# Designing a minibinder for a Planctomycetota nucleotidyltransferase domain-containing protein

How does a small helical protein grip a surface that is both oily and charged? The target, a nucleotidyltransferase domain-containing protein from a Planctomycetota bacterium, offers a helix bearing leucines and tyrosines, flanked by charged loops. A binder must cover the nonpolar patches without leaving buried charges unpaired.

Target sequence: MQNISSVNELLNELKERLAATYGDRLDAVVLFGSEVRGDARADSDIDLLVVLRGPMDDYGIELERSLAAVYPVALRVERRVSVKLLGRRDYEQGDSPLVREVRRTGVAA

Starting binder, 79 residues: MEDKKELMEKALEIIEKLVESLPEDFDPRAAKAARNHLMDIVEGAIEKGASLEDVKKLLEIAFKHAAERHEELKRLLEQ

This is the structural model for those sequences.
Amino acid sequence: MQNISSVNELLNELKERLAATYGDRLDAVVLFGSEVRGDARADSDIDLLVVLRGPMDDYGIELERSLAAVYPVALRVERRVSVKLLGRRDYEQGDSPLVREVRRTGVAA
Amino acid sequence: MEDKKELMEKALEIIEKLVESLPEDFDPRAAKAARNHLMDIVEGAIEKGASLEDVKKLLEIAFKHAAERHEELKRLLEQ
Repeated sequence: MQNISSVNELLNELKERLAATYGDRLDAVVLFGSEVRGDARADSDIDLLVVLRGPMDDYGIELERSLAAVYPVALRVERRVSVKLLGRRDYEQGDSPLVREVRRTGVAA
Repeated sequence: MEDKKELMEKALEIIEKLVESLPEDFDPRAAKAARNHLMDIVEGAIEKGASLEDVKKLLEIAFKHAAERHEELKRLLEQ
């Protein structure tokens, strides 16, 4: 019970920071991986999918921008926030292992 | 495969040099977070086919941003 509430607060803060960065381009922020499965260890990464609307001109620049946005949270909680970045089309139409896992087990903010 | 592995090894060397360039009194927690930040960027970029030149450019940008955010947070925590 307490872990779910803390996870929701963390996810909301991450979304707020990403929304400040991307504005209307931000389509979704989804937590997945060990944190959702309930087998996260104290030193486990926080796995986050960030979905953007519209064209993505430079993946590396957009990834850096996402990571910069979540960085203060990662520093405060002393855990690595691992970001996977996708365009909305790829998330809706893709069938990669990542997309399948996120659709199956992810918790959207 | 081996090209991405070799590129990752070169990128890790650059990341270590950047982290070593931080001042001796830089917060160790902030240094660890900066290293993780740089590693995440490199891993993601290489997965998407970035060249070594792309990786170097991204690392320069990311290191500057991490240093700027760490300095701001450091001042807030010390006050």

The structures are model-generated, and every binding effect is predicted from them rather than measured. Each swap changes a binder residue, and each design is compared with the baseline, the best design so far.

## N36E, H37F, I41N

What happens if binder helix 2 takes N36E, H37F and I41N together?

Prediction: The design underperforms in silico and is dropped. Originally, N36 meets target R80, H37 covers target L67, A68 and Y71, and I41 rests against target E64 and L67. The variant has no reliable placement. Polar asparagine may suit the leucine surface poorly, but no swap is isolated.

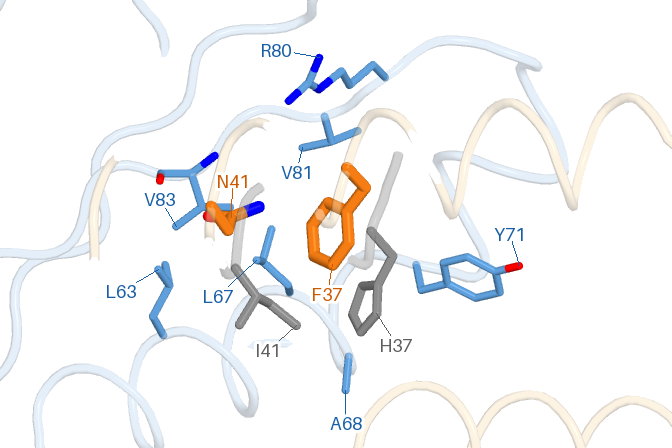
H37F and I41N are overlaid on the earlier pose near target L67, Y71 and R80, with old side chains gray, new ones orange and target residues blue. Only one of the repeated predictions is pictured each time, with dashes for its possible hydrogen bonds; a bond that most other predictions lack is treated as absent in the text.

## A50Y

What does A50Y do in the loop between binder helices 2 and 3?

Prediction: It is expected to enhance affinity and becomes the baseline. Alanine makes no lasting contact. Tyrosine lies against target G60 and hydrogen bonds to target D58 and the backbone of Y59 and G60. Its reach and hydroxyl probably let it engage the start of the target helix.

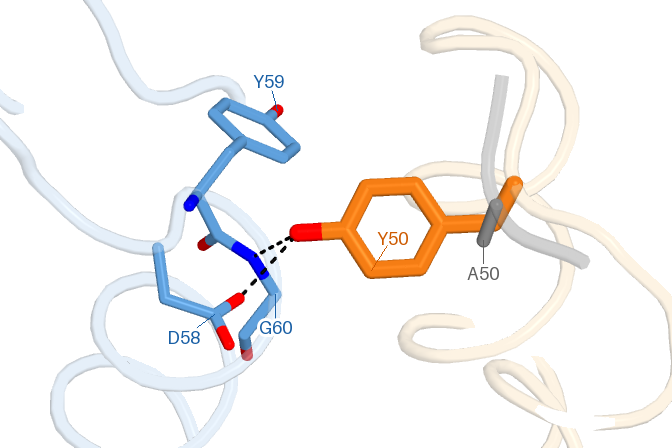
A50Y is shown with target D58, Y59 and G60.

## H37Y, M39F, A66K

How do H37Y and M39F in helix 2 fare alongside A66K in helix 3?

Prediction: The set is predicted to be harmless but brings no gain, so the baseline stays. Y37 keeps histidine's contacts and adds packing and a hydrogen bond with target E64. F39 leans on target R80, which methionine only grazes, while K66 meets target Y71 as alanine does. More contacts need not mean a better design.

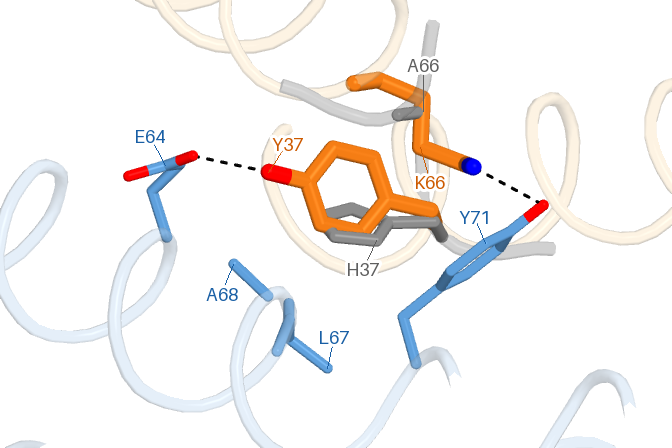
H37Y and A66K are shown with target E64, L67, A68 and Y71.

## K48Y, L58Q, H65L

Suppose we combine K48Y in helix 2 with L58Q and H65L in helix 3?

Prediction: Affinity is expected to fall sharply, and we discard the design. In the baseline, K48 lies against target Y59, L58 covers target G60 and I61, and H65 hydrogen bonds to target E64. Leucine cannot supply that bond, but without a dependable pose the cause stays open.

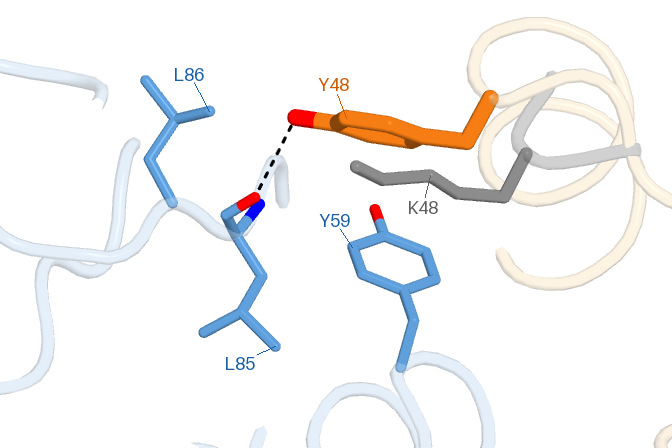
K48Y is shown with target Y59, L85 and L86.

## G44D

What about G44D alone, in helix 2?

Prediction: This swap is predicted to be very harmful and is left behind. Glycine just brushes target Y59 and L63, and the aspartate variant finds no convincing pose. Having no side chain may let the helices approach closely, whereas aspartate brings bulk and charge to a nonpolar patch.

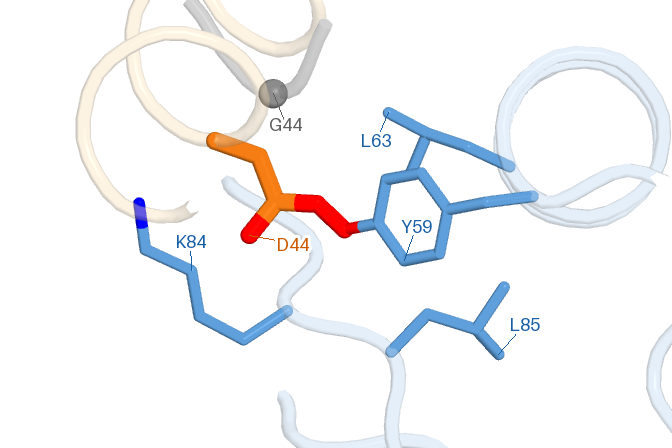
G44D is shown with target Y59, L63, K84 and L85.

## H37F

How does H37F behave by itself?

Prediction: It performs about level in silico and is not kept. Phenylalanine covers target L67, A68 and Y71 as histidine does, and also reaches target E64. This patch apparently accepts either ring, so H37F alone is unlikely to explain the first design's setback.

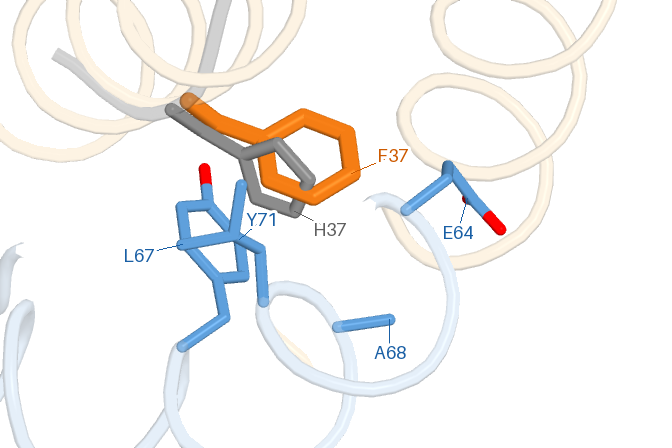
H37F is shown with target E64, L67, A68 and Y71.

## A34S, H37F, A66P

And if H37F comes with A34S in helix 2 and A66P in helix 3?

Prediction: The trio outperforms in silico, and all three carry forward. Where A34 only skims target Y71, the small hydroxyl of S34 hydrogen bonds to it. F37 again adds target E64, while P66 touches target Y71 less than alanine does. Since H37F alone is neutral, the gain probably involves one or both companions.

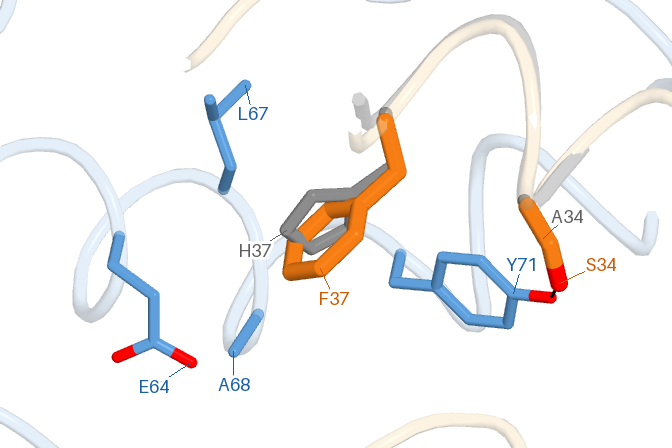
H37F and A34S are shown with target E64, L67, A68 and Y71.

## L58R

What follows from placing a positive charge in helix 3 with L58R?

Prediction: The swap is expected to reduce affinity greatly, so the baseline stands. Leucine's cover over target G60 and I61 gives way to no trustworthy pose. Losing that nonpolar packing may be costly with these neighbors.

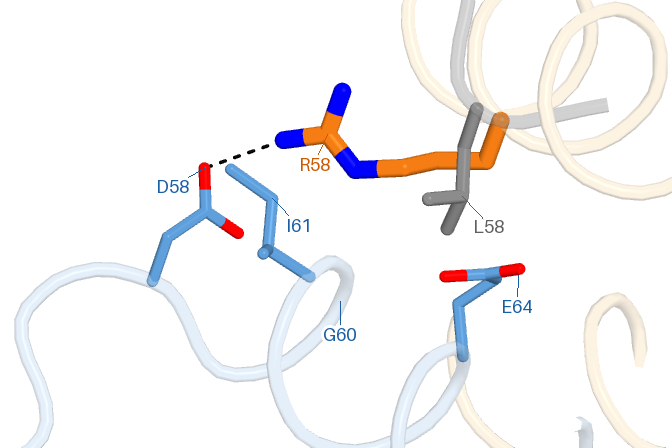
L58R is shown with target D58, G60, I61 and E64.

## I41F, A45L, L58R

What if L58R is joined by I41F and A45L in helix 2?

Prediction: The design strongly outperforms in silico and becomes the baseline. F41 extends isoleucine's contacts from target E64 and L67 to G60 and L63. L45 grazes target G60 and L63, where alanine has no steady contact. Binder R58 trades leucine's packing for a salt bridge with target D58.

Elsewhere, binder D40 gains target S82, Y50 loses its bonds to target D58 and Y59, and R29 loses its bridge to target E78. Perhaps the larger nonpolar side chains supply the packing that arginine needs around it. Its effect clearly depends on context.

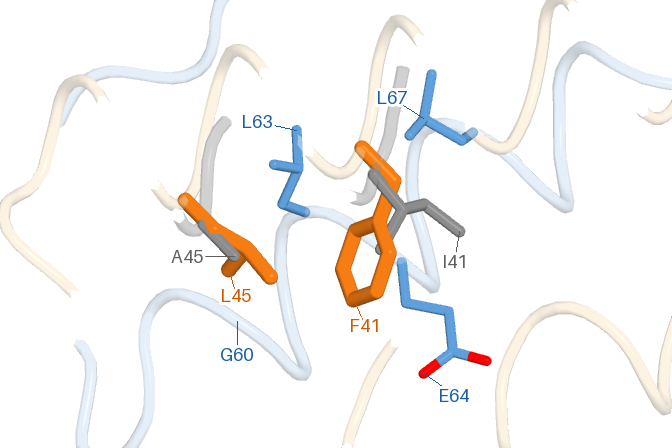
I41F and A45L are shown with target G60, L63, E64 and L67.

## L45Y, K48F, R58L

Now consider L45Y and K48F in helix 2, with the reversal R58L. What results?

Prediction: They are predicted to be very harmful, and none is kept. No credible pose replaces L45's light touch on target G60 and L63, K48's packing on target Y59, or R58's salt bridge. Two new rings might crowd this end, though the lost charge pair could also matter.

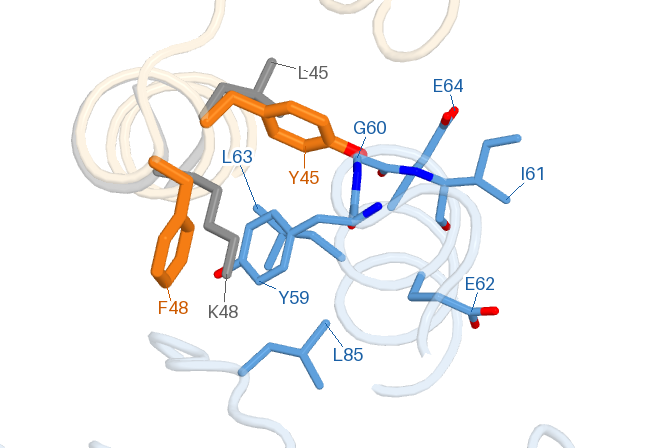
K48F and L45Y are overlaid on the earlier pose near target Y59, G60 and L63.

## D40S, F41L, P66V

Where do D40S and F41L in helix 2, plus P66V in helix 3, take us?

Prediction: Expected affinity hardly moves, and neither does the baseline. S40 still meets target L67, but exchanges aspartate's contacts with target R80 and S82 for a hydrogen bond to the target's V81 backbone. L41 loses target G60, V66 gains target Y71, and binder S34 loses its bond to Y71. Gains and losses may cancel.

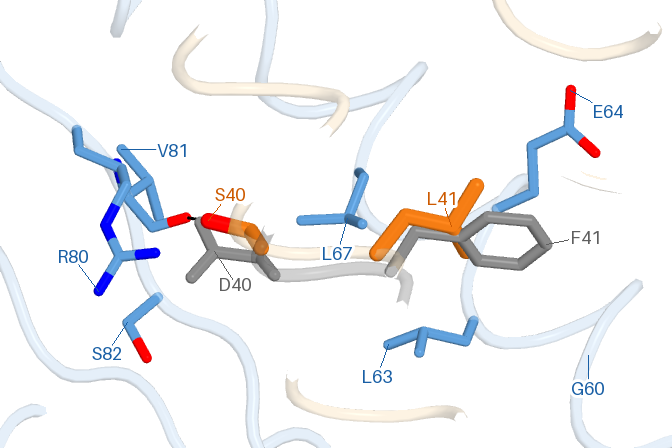
D40S and F41L are shown with target L63, L67, R80 and V81.

## R29Y, F41M, Y50E

How do R29Y and F41M in helix 2 combine with Y50E in the loop?

Prediction: The design underperforms badly in silico and is set aside. Y29 meets target E78 as arginine does. M41 loses target G60, but so does L41 in the previous, neutral design. E50 gives up tyrosine's hydrogen bond to the target's G60 backbone and may be repelled by target D58, making it a plausible but unproven culprit.

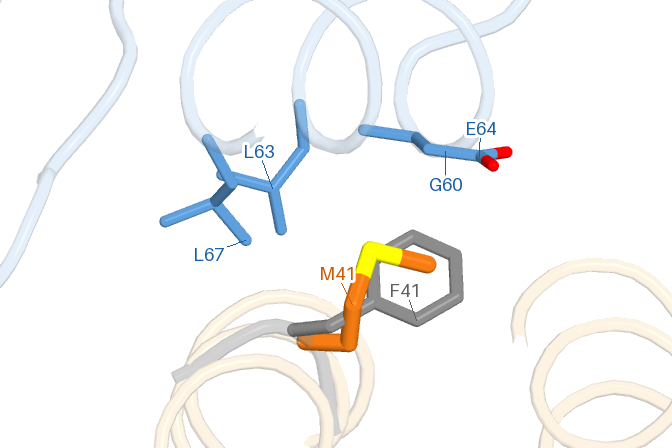
F41M is shown with target G60, L63, E64 and L67.

## H70Q

What does H70Q in helix 3 change?

Prediction: It is predicted to be harmless, with no gain to carry forward. Neither side chain holds a steady contact with the target, which probably explains the indifference.

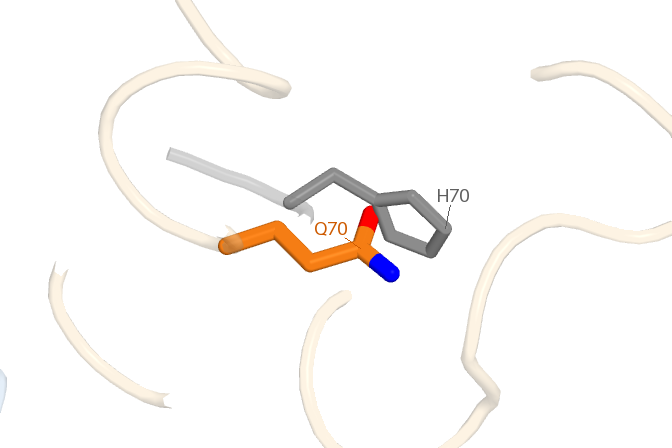
H70Q is shown, with no target residue close enough to draw.

## M39L

What is the effect of M39L in helix 2?

Prediction: The design ties in silico, so methionine stays. Both nonpolar side chains merely skim target R80, suggesting a peripheral position. Binder L77 loses target L75 without evident cost.

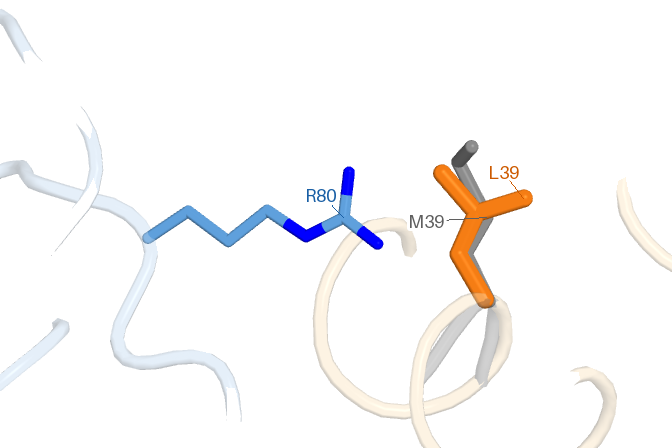
M39L is shown with target R80.

## M1P, A30E, D40S

How about M1P at the binder's N terminus, with A30E and D40S in helix 2?

Prediction: The set is predicted to be helpful and forms the new baseline. Position 1 stays clear of the target. E30 only brushes target Y71 and L75, losing alanine's backbone hydrogen bond to Y71. S40 again trades the salt bridge with target R80 for a bond to the V81 backbone, which suits a short hydroxyl side chain.

Meanwhile, binder R29 regains its bridge to target E78, and R69 packs against and hydrogen bonds to target Y71, though binder L73 and L77 lose contacts. No single swap can claim the gain.

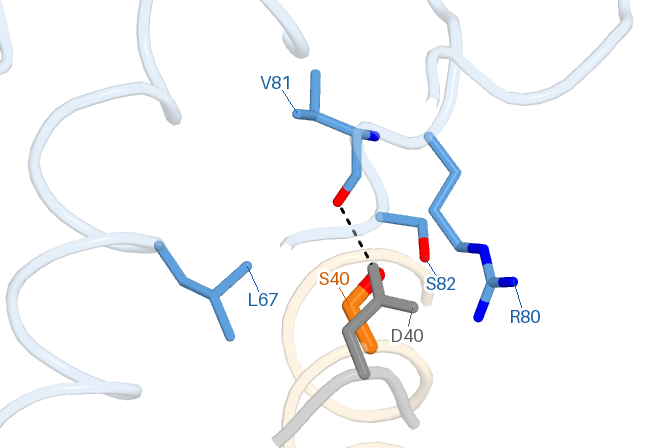
D40S is shown with target L67, R80, V81 and S82.

## E30Y, A33E, R69K

What comes of E30Y and A33E in helix 2, with R69K in helix 3?

Prediction: They are expected to reduce affinity and are dropped. Y30 settles against target L75, and E33 adds target A74 and E78 to alanine's Y71 and L75. K69 loses arginine's hold on target Y71. That loss, or repulsion between binder E33 and target E78, may outweigh the added packing.

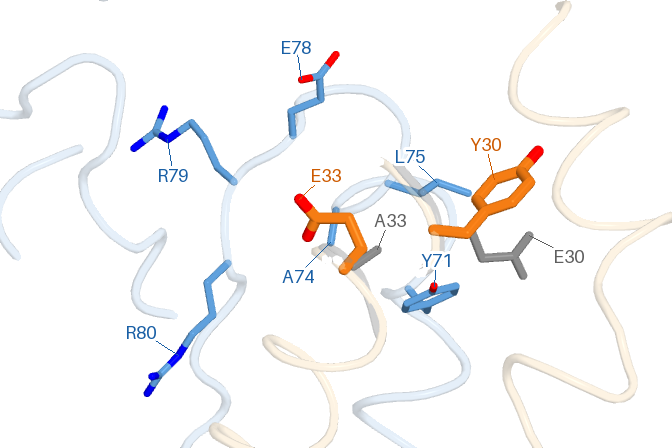
A33E and E30Y are shown with target Y71, A74, L75 and E78.

## E30D, L45K, R58Y

Suppose helix 2 takes E30D and L45K while helix 3 takes R58Y?

Prediction: A large loss of affinity is expected, and the baseline holds. E30 and L45 touch the target only lightly, while R58 pairs with target D58. Tyrosine cannot form that salt bridge, and lysine puts charge near target L63, but the uncertain pose leaves both explanations tentative.

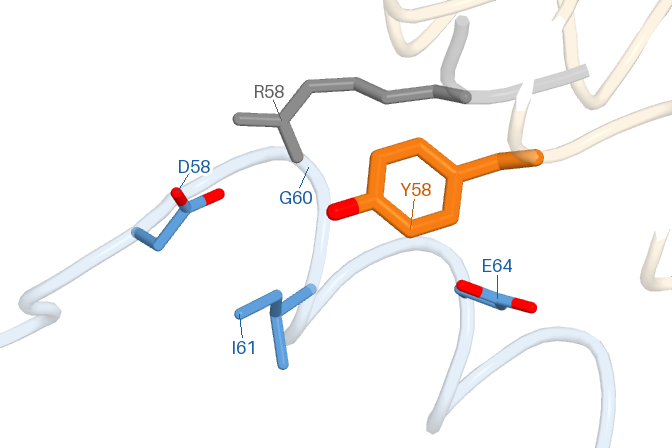
R58Y is overlaid on the earlier pose near target D58, G60, I61 and E64.

## M39L

How does M39L fare on the present baseline?

Prediction: It is again predicted to be harmless and is not adopted. Leucine now rests against target R80 more fully than methionine, while binder R69 loses its hydrogen bond to target Y71. Neither shift registers overall.

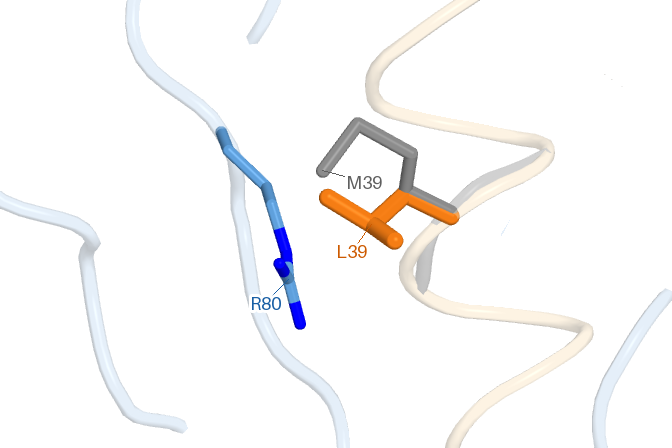
M39L is shown beside target R80.

## What this target wants from a binder

The best design carries M1P, A30E, A34S, H37F, D40S, I41F, A45L, A50Y, L58R and A66P. It far outperforms the start in silico, with a confidently modelled interface.

Final binder: PEDKKELMEKALEIIEKLVESLPEDFDPREAKASRNFLMSFVEGLIEKGYSLEDVKKRLEIAFKHPAERHEELKRLLEQ

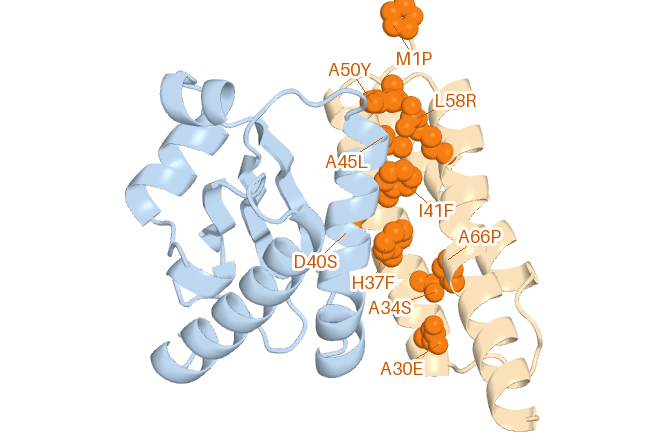
The whole final complex shows the target in pale blue, the binder in pale orange and the changed side chains as orange spheres.

The predictions favor a nonpolar center: a ring at binder position 37 over target L67, A68 and Y71, and a bulky hydrophobe at 41 over target L63 and L67, with leucine nearby at 45. Around it, the favored design has small hydroxyls, S34 for target Y71 and S40 for the target's V81 backbone, while binder A33 and R69 also hold Y71.

At the edges, the predictions favor binder Y50 at the start of the target helix, with K48 against target Y59. Complementary charges pair binder R29 with target E78, E43 with target R80, and R58 with target D58, the last favored only in company with F41 and L45.

They disfavor aspartate in place of binder G44 and, less certainly because those swaps come in groups, polar residues at 41 or 45, rings at 48, and acids at 33 or 50. Binder positions 39 and 70 appear to offer little.